Side-chain changes in a minibinder against a winged helix-turn-helix regulator

The target is a winged helix-turn-helix transcriptional regulator from Rhodobacterales, with this sequence: MQHPPLSAQFGQQLGVVSTLYRSLIESLLVPHDVTWAQFSLLLHLARRSGPSRISEIASAVNLTQPAVTKVVQKFSAQQMVFVRSDQNDGRNRLVEITEVGRTRLVAMQQSFGPAFHELLLDWSSEEIERLIHDLTRLSATLVTLNEAQRGQKKP

The starting design is a minibinder of 94 residues: SKEFKEIEELSKEHINAAEEDAPKKEVEKLYKELMRKIKKLIRKYEKELKELKASGGSNEDIVEVQIYLDWLYYKRDFAMVYNGLYLKRLAANQ

In silico complex, binder last:
């Protein structure tokens, strides 16, 4: 068979691109002493207005709540986040990124610049815009599908 | 859009002024104006996002507004960190 079905080609290529992208970012994070999961958590906190619950973070970065708690403890010890109890629901912990955390996150993001420039070097602006549009559509569909799956599995 | 272009241009002006050792008042004025524009857009899109979620807006619209907000959050944090480093450098030279 010279040409697999389009759905198989799509699934295979999306998986390969995702794996390679994550591998690239992980190698760029080595000098910062931060893993992909830790970076993703910090990024999530920086992109919110106000504090986040452990459960919200876990859902957003696709980690268990115990795993998020361990990362938050590490970041709290490094003064990169602040943790407090939710006054409206004392069972919930609230996490906020600090100025120290933002400074380190910005340094990480700045260090990615040369790699991203090289990645897109041969792409026209029109091609990049189309890719962003298609990825946005795909992301929206995946959000819907993932929400349906989590609703079925969560107690 | 034109507003995102304005923020990018003002960000470059802030960086250039700091790197060329322009008077502190000038650098701080650029920083304050940049932060004002960024925060205004963040408030606008946070309101839009809230309205989309409340009205059952499409996931495509929600994702798109989130992309705009993510860029704005980054520009805010970058400007804040960069200005902080500038002020530390300035103080160290005294």
């Amino acid at each position: 068979m010279q040409h697999p079905p389009l759905s198989a080609q799509f699934g295979q290529q999306l998986g390969v691109v995702s794996t390679l992208y994550r591998s690239l970012i992980e190698s760029l994070l080595v000098p910062h002493d931060v893993t992909w999961a830790q970076f993703s958590l910090l990024l999530h906190l920086a992109r919110r207005s106000g504090p986040s619950r452990i459960s919200e973070i876990a859902s957003a970065v696709n980690l268990t709540q115990p795993a998020v708690t361990k990362v938050v403890q590490k970041f709290s010890a490094q003064q990169m986040v602040f943790v407090r109890s939710d006054q409206n629901d004392g069972r919930n912990r609230l996490v906020e990124i600090t100025e120290v955390g933002r400074t380190r996150l910005v340094a990480m993001q700045q260090s990615f610049g040369p790699a991203f420039h090289e990645l897109l070097l041969d792409w026209s602006s029109e091609e990049i815009e189309r890719l962003i549009h298609d990825l946005t559509r795909l992301s929206a569909t995946l959000v819907t599908l993932n929400e349906a799956q989590r609703g079925q599995k969560k107690p | 859009s034109k507003e995102f272009k304005e923020i990018e241009e003002l960000s470059k002006e802030h960086i250039n002024a700091a790197e060329e050792d322009a008077p502190k008042k000038e650098v701080e004025k650029l920083y304050k104006e940049l932060m004002r524009k960024i925060k205004k857009l963040i408030r606008k899109y946070e309101k839009e996002l809230k309205e989309l979620k409340a009205s059952g807006g499409s996931n495509e619209d929600i994702v798109e507004v989130q992309i705009y907000l993510d860029w704005l959050y980054y520009k805010r944090d970058f400007a804040m960190v960069y200005n902080g480093l500038y002020l530390k450098r300035l103080a160290a030279n005294q």

The site lies on the target's helices and includes A46 and R47, a stretch from E99 to Q110, and another from H133 to E147. The binder meets it mainly with its third helix. Nothing here is measured in a lab: the structures are computed, and each outcome is a prediction model's judgment of the interface. Each candidate makes one change to the template, meaning the best design so far.

What does E46->L do to the starting design? The binder's E46, on helix 2, forms a hydrogen bond with the target's S49. Replacing it leaves predicted binding about the same, and the template stays. Leucine makes no lasting contact with the target, which suggests that the lost hydrogen bond contributes little.

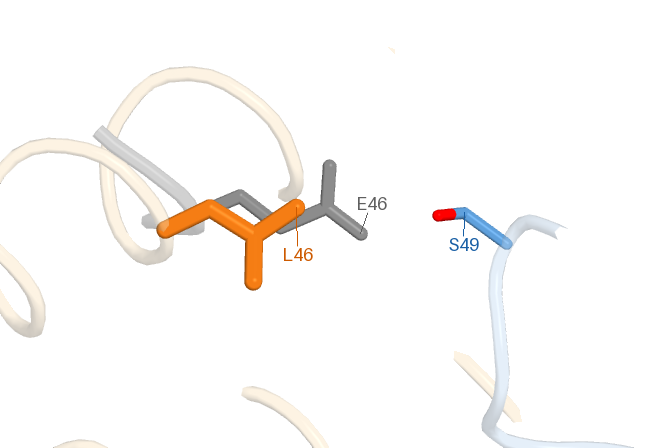
E46->L is shown beside the target's S49, with the old side chain in gray, the new one in orange and target residues in blue. Dashes in these pictures mark polar contacts in a single prediction; the description keeps to bonds found in a majority of the models.

How does the binder fare with F78->W? Its F78, on helix 3, rests against the target's Q110. The change is predicted to weaken binding and is dropped. The model cannot place this candidate on the target with confidence, so its contacts are unknown. One plausible reading is that the larger double ring of tryptophan needs more room than this spot offers.

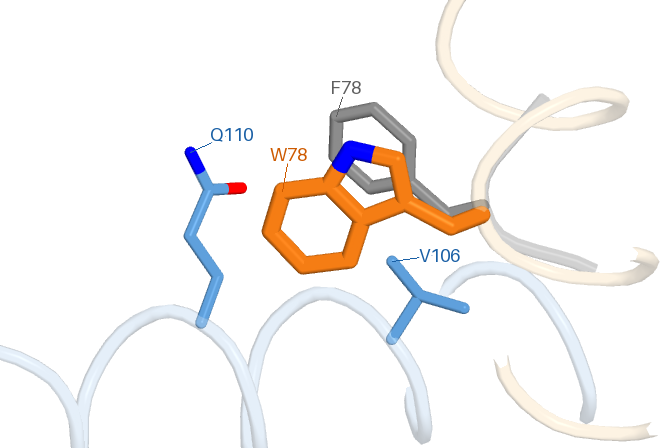
F78->W is shown with the target's V106 and Q110.

What follows from Y74->V? The binder's Y74 lies against the target's Q109 and hydrogen-bonds to the neighboring Q110. With valine there, binding is predicted to weaken greatly, and no reliable bound arrangement emerges. A short side chain with no polar group probably cannot reach these glutamines as tyrosine does, and it has no way to replace the hydrogen bond.

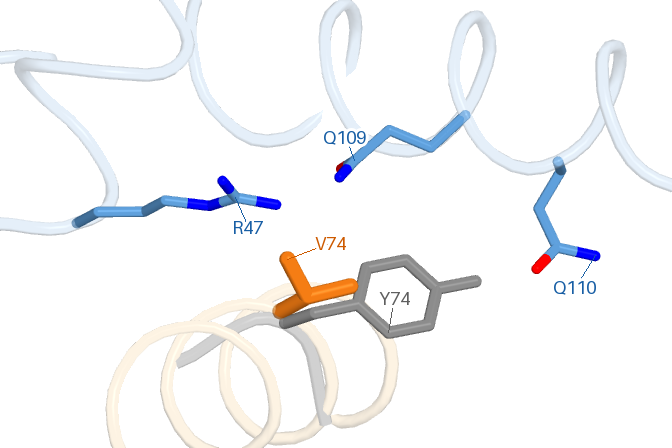
Y74->V is laid onto the template's pose, with the target's R47, Q109 and Q110.

And what of V81->F? In the template, the binder's V81 nestles against T103 and V106 of the target. The prediction is that this change sharply weakens binding. The candidate's position on the target is uncertain. Since both side chains are hydrophobic, size and shape are the likely trouble: a phenyl ring may hold apart helices that valine allows to lie close together.

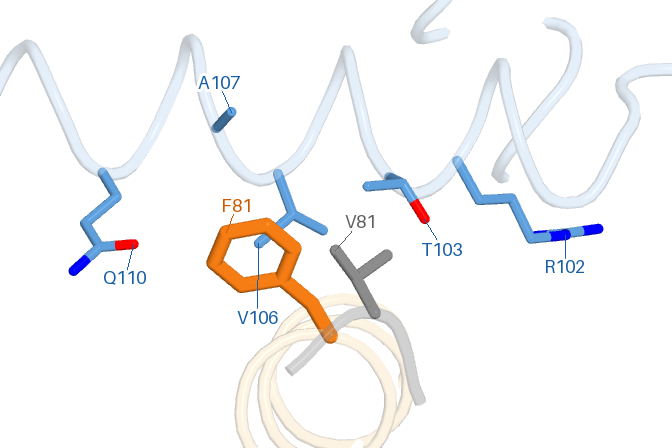
V81->F appears among the target's R102, T103, V106, A107 and Q110.

What happens with D77->F? The binder's D77 sits against the target's R102 and forms a salt bridge with it, a close pairing of opposite charges. Phenylalanine is predicted to weaken binding by a wide margin. There is no trustworthy model of the new contacts, but the change removes the arginine's negative partner and adds a bulky ring, and either could be responsible.

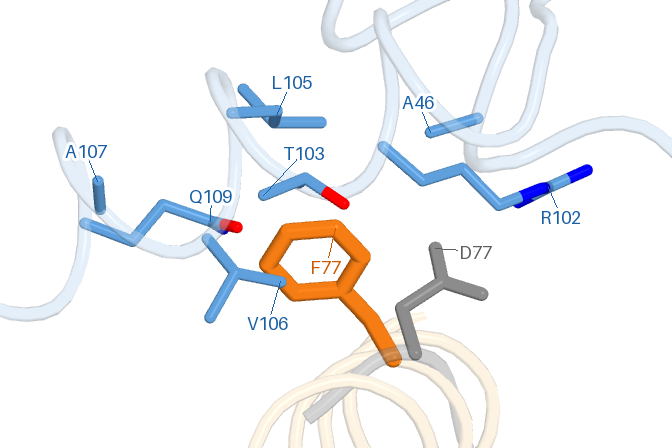
D77->F is overlaid on the template's pose, with target residues including A46, R102, L105 and V106.

Where does I67->T lead? The binder's I67 leans on the target's T136. A large weakening of binding is predicted, and the candidate has no dependable placement on the target. Threonine keeps the branched shape of isoleucine but is shorter and carries a hydroxyl. The loss of nonpolar surface is a reasonable explanation, since even a polar target residue like T136 has a methyl group to pack against.

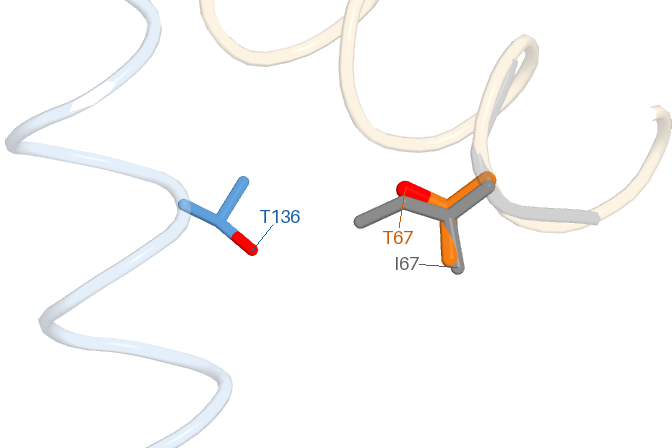
I67->T is laid onto the template's pose, next to the target's T136.

What is the effect of E46->V? This again replaces the binder glutamate that hydrogen-bonds to the target's S49. Predicted binding is essentially unchanged, so the starting design remains the template. Valine, like leucine, finds no stable partner on the target. Together the two candidates suggest that a hydrogen bond can appear in a model and still be dispensable.

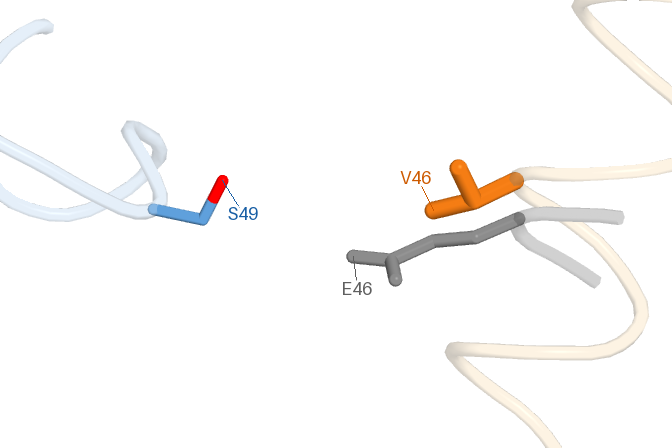
E46->V is shown with the target's S49.

How does F78->V compare with the template? The binder gives up the ring that rests on the target's Q110. This change is predicted to strengthen binding greatly, and the candidate becomes the template. The new V78 packs against the target's V106. Elsewhere, the binder's V81 gains contact with the target's R102, and the binder's Y82 forms a hydrogen bond to the target's Q110. The smaller side chain probably lets this part of the helix settle more snugly, which would also fit the setback with tryptophan.

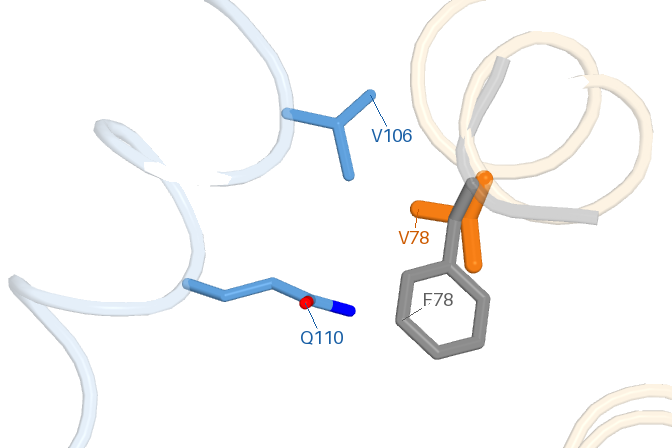
F78->V is shown with the target's V106 and Q110.

With V78 in place, what does E64->K do? The binder's E64 only grazes the target's T136. Reversing its charge is predicted to strengthen binding, so the template now carries both V78 and K64. The lysine has no consistent contact with the target, and the contacts therefore do not explain the gain. Longer-range electrostatics or an effect within the binder is possible, but neither is established.

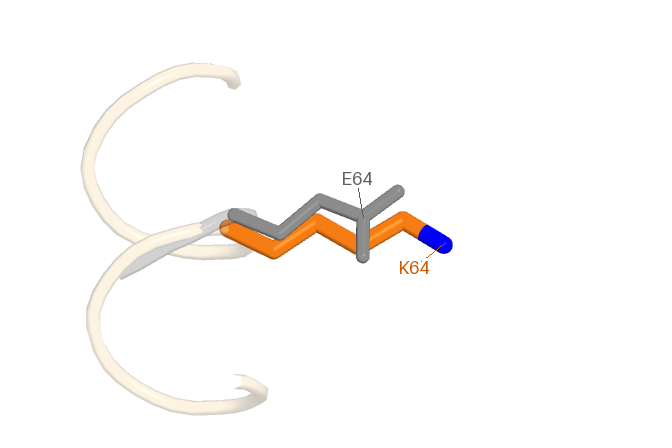
E64->K is shown with no target residue near enough to be drawn.

What comes of D77->L on this template? The binder's D77 still lies against the target's R102 and pairs with its charge. Binding is predicted to weaken severely, and the model settles on no convincing complex. Leucine branches much as aspartate does and is smaller than phenylalanine, so the missing charge now looks like a better explanation than bulk alone.

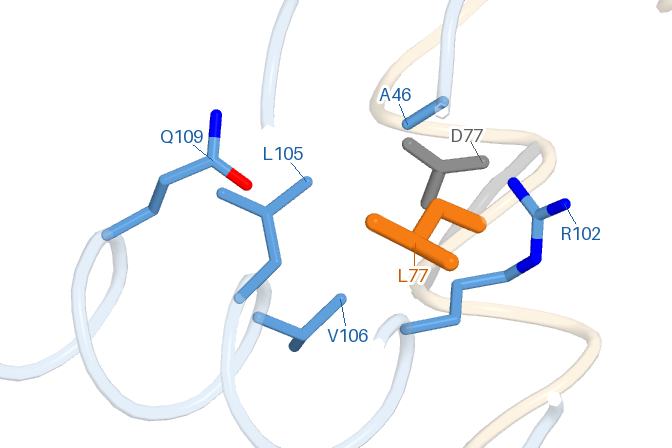
D77->L is overlaid on the template's pose, with the target's A46, R102, L105, V106 and Q109.

What about D77->E? The binder's partner for the target's R102 keeps its negative charge and grows by one methylene group. The change is predicted to weaken binding, though less than leucine does, and is not kept. Glutamate still touches that arginine and still forms the salt bridge, so the contacts alone do not account for the loss. The shorter aspartate may simply hold the charge at a more suitable distance.

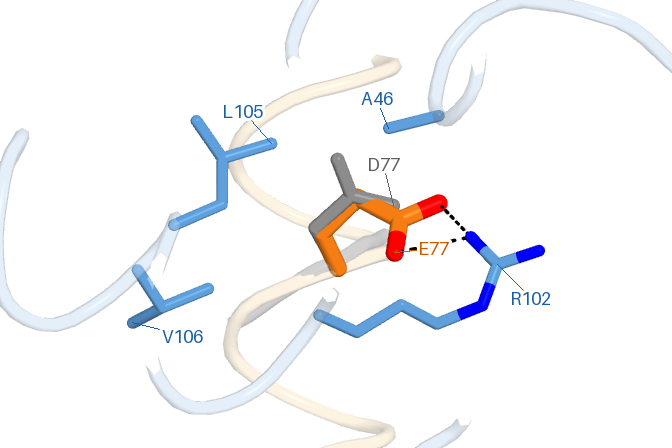
D77->E appears with the target's A46, R102, L105 and V106.

How does E60->Q turn out? In the current template, the binder's E60 just brushes the target's H133, T136, R137 and A140. Predicted binding holds roughly level, and the template keeps its glutamate. Glutamine skims the same residues just as lightly. The negative charge here seems to matter little, even with the target's R137 nearby.

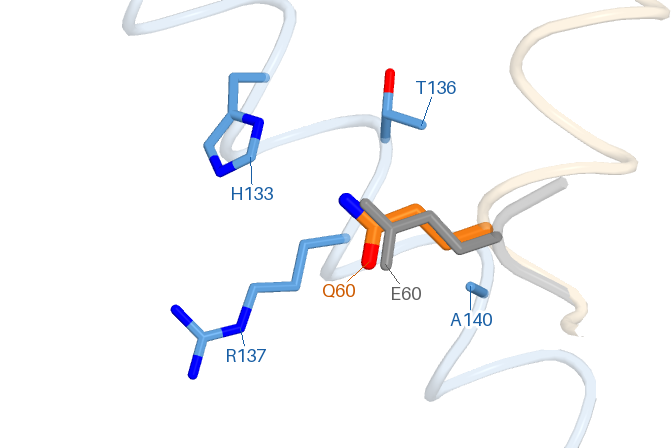
E60->Q is shown with the target's H133, T136, R137 and A140.

What does V81->Q bring? The binder's V81 now fits against R102, T103 and V106 of the target. Glutamine is predicted to weaken binding drastically, leaving no reliable picture of the complex. It is longer than valine and ends in a polar amide that is costly to bury. Taken with the phenylalanine result, this points to a tight space suited to a small nonpolar side chain.

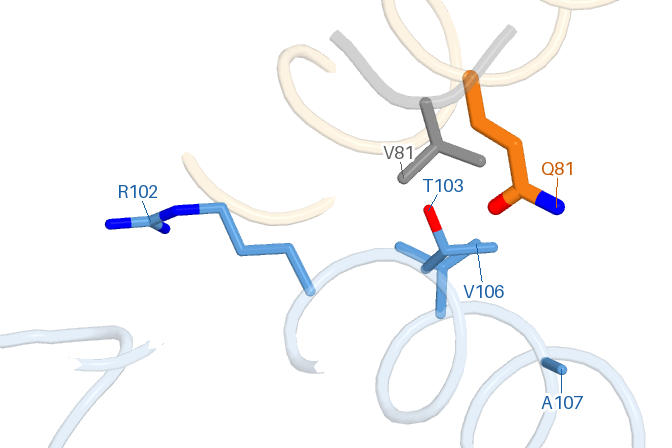
V81->Q appears among the target's R102, T103, V106 and A107.

How does the interface respond to M80->D? The binder's M80 lies along the target's R102. The prediction is that aspartate weakens binding, and methionine stays. The new D80 makes no persistent contact with the target, although the binder's Y82 gains packing against the target's Q110. Methionine's long, flexible side chain probably reaches the arginine where aspartate cannot. Placing an acid near a positive charge does not guarantee a salt bridge.

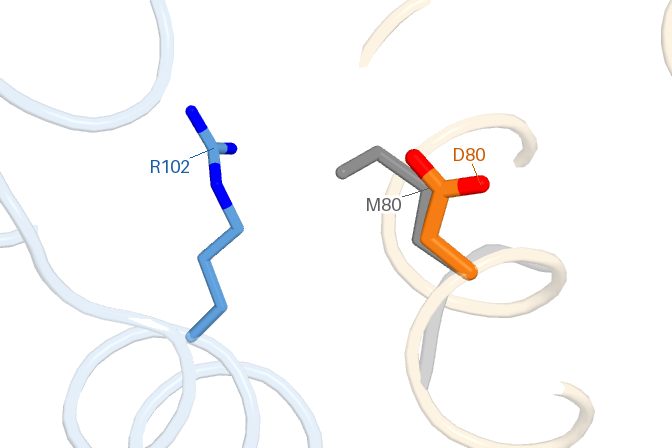
M80->D is shown with the target's R102.

What is the result of Y74->T? In this template the binder's Y74 rests on the target's Q109. Threonine is predicted to weaken binding and is set aside. It makes only glancing contact with the target's R47 and Q109, while the binder's Y82 picks up packing against the target's Q110. As with valine, lost reach is the likely cause. The loss is milder than with valine, but the templates differ, so the hydroxyl cannot be given the credit.

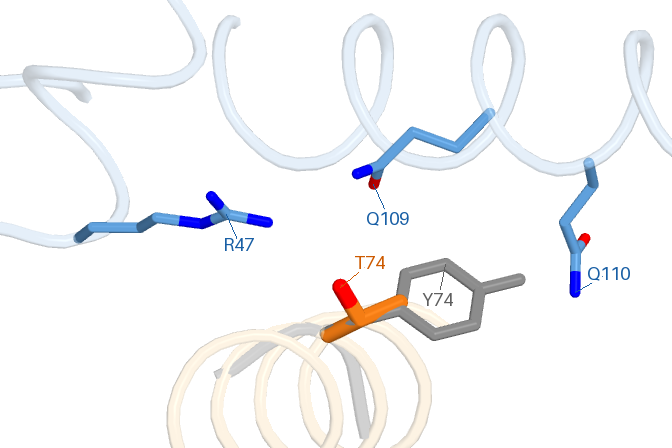
Y74->T is shown with the target's R47, Q109 and Q110.

What does the model make of D77->H? The binder aspartate that pairs with the target's R102 gives way to an imidazole ring. This is predicted to weaken binding heavily, and the candidate cannot be positioned with any confidence. Histidine is polar but usually uncharged, so polarity alone appears to be no substitute for a short, negatively charged side chain.

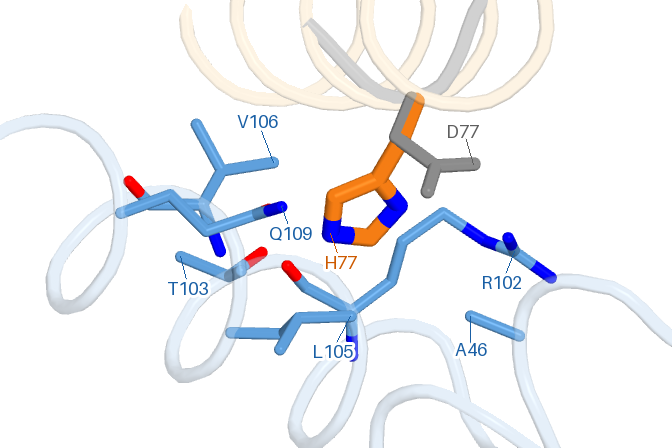
D77->H is laid onto the template's pose, with target residues including A46, R102, L105 and V106.

The best design overall carries F78->V and E64->K, which together are predicted to strengthen binding greatly over the start. Its interface is modelled with confidence, and its sequence is: SKEFKEIEELSKEHINAAEEDAPKKEVEKLYKELMRKIKKLIRKYEKELKELKASGGSNEDIVKVQIYLDWLYYKRDVAMVYNGLYLKRLAANQ

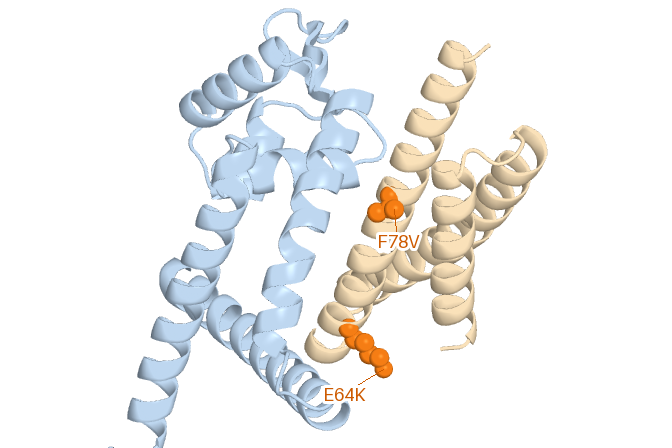
The whole final complex is shown with the target in pale blue, the binder in pale orange, and the side chains from F78->V and E64->K as orange spheres.

What, then, does this target want from a binder? The predictions favor a helix fitted closely against the target's R102, T103, V106 and Q109. On the binder, that means aspartate at 77 for the salt bridge, compact nonpolar valines at 78 and 81, and side chains with reach at 74 and 80, here tyrosine and methionine. They also favor nonpolar isoleucine over threonine at 67, and lysine over glutamate at 64 for reasons the contacts leave open.

Around this core, the final model has the binder's D70 and Y73 against the target's R47, its N59 and V63 on the target's stretch from T136 to T144, and its K88 paired with the target's E99. The binder's R76 and Y82 hydrogen-bond to the target's A46 backbone and Q110, respectively. No candidate changes these binder residues, so their importance is untested, while positions 46 and 60 tolerate the changes tried. The predictions argue against large rings at binder positions 78 and 81, a long polar side chain at 81, short replacements at 67, 74 and 80, and replacing D77, even with glutamate.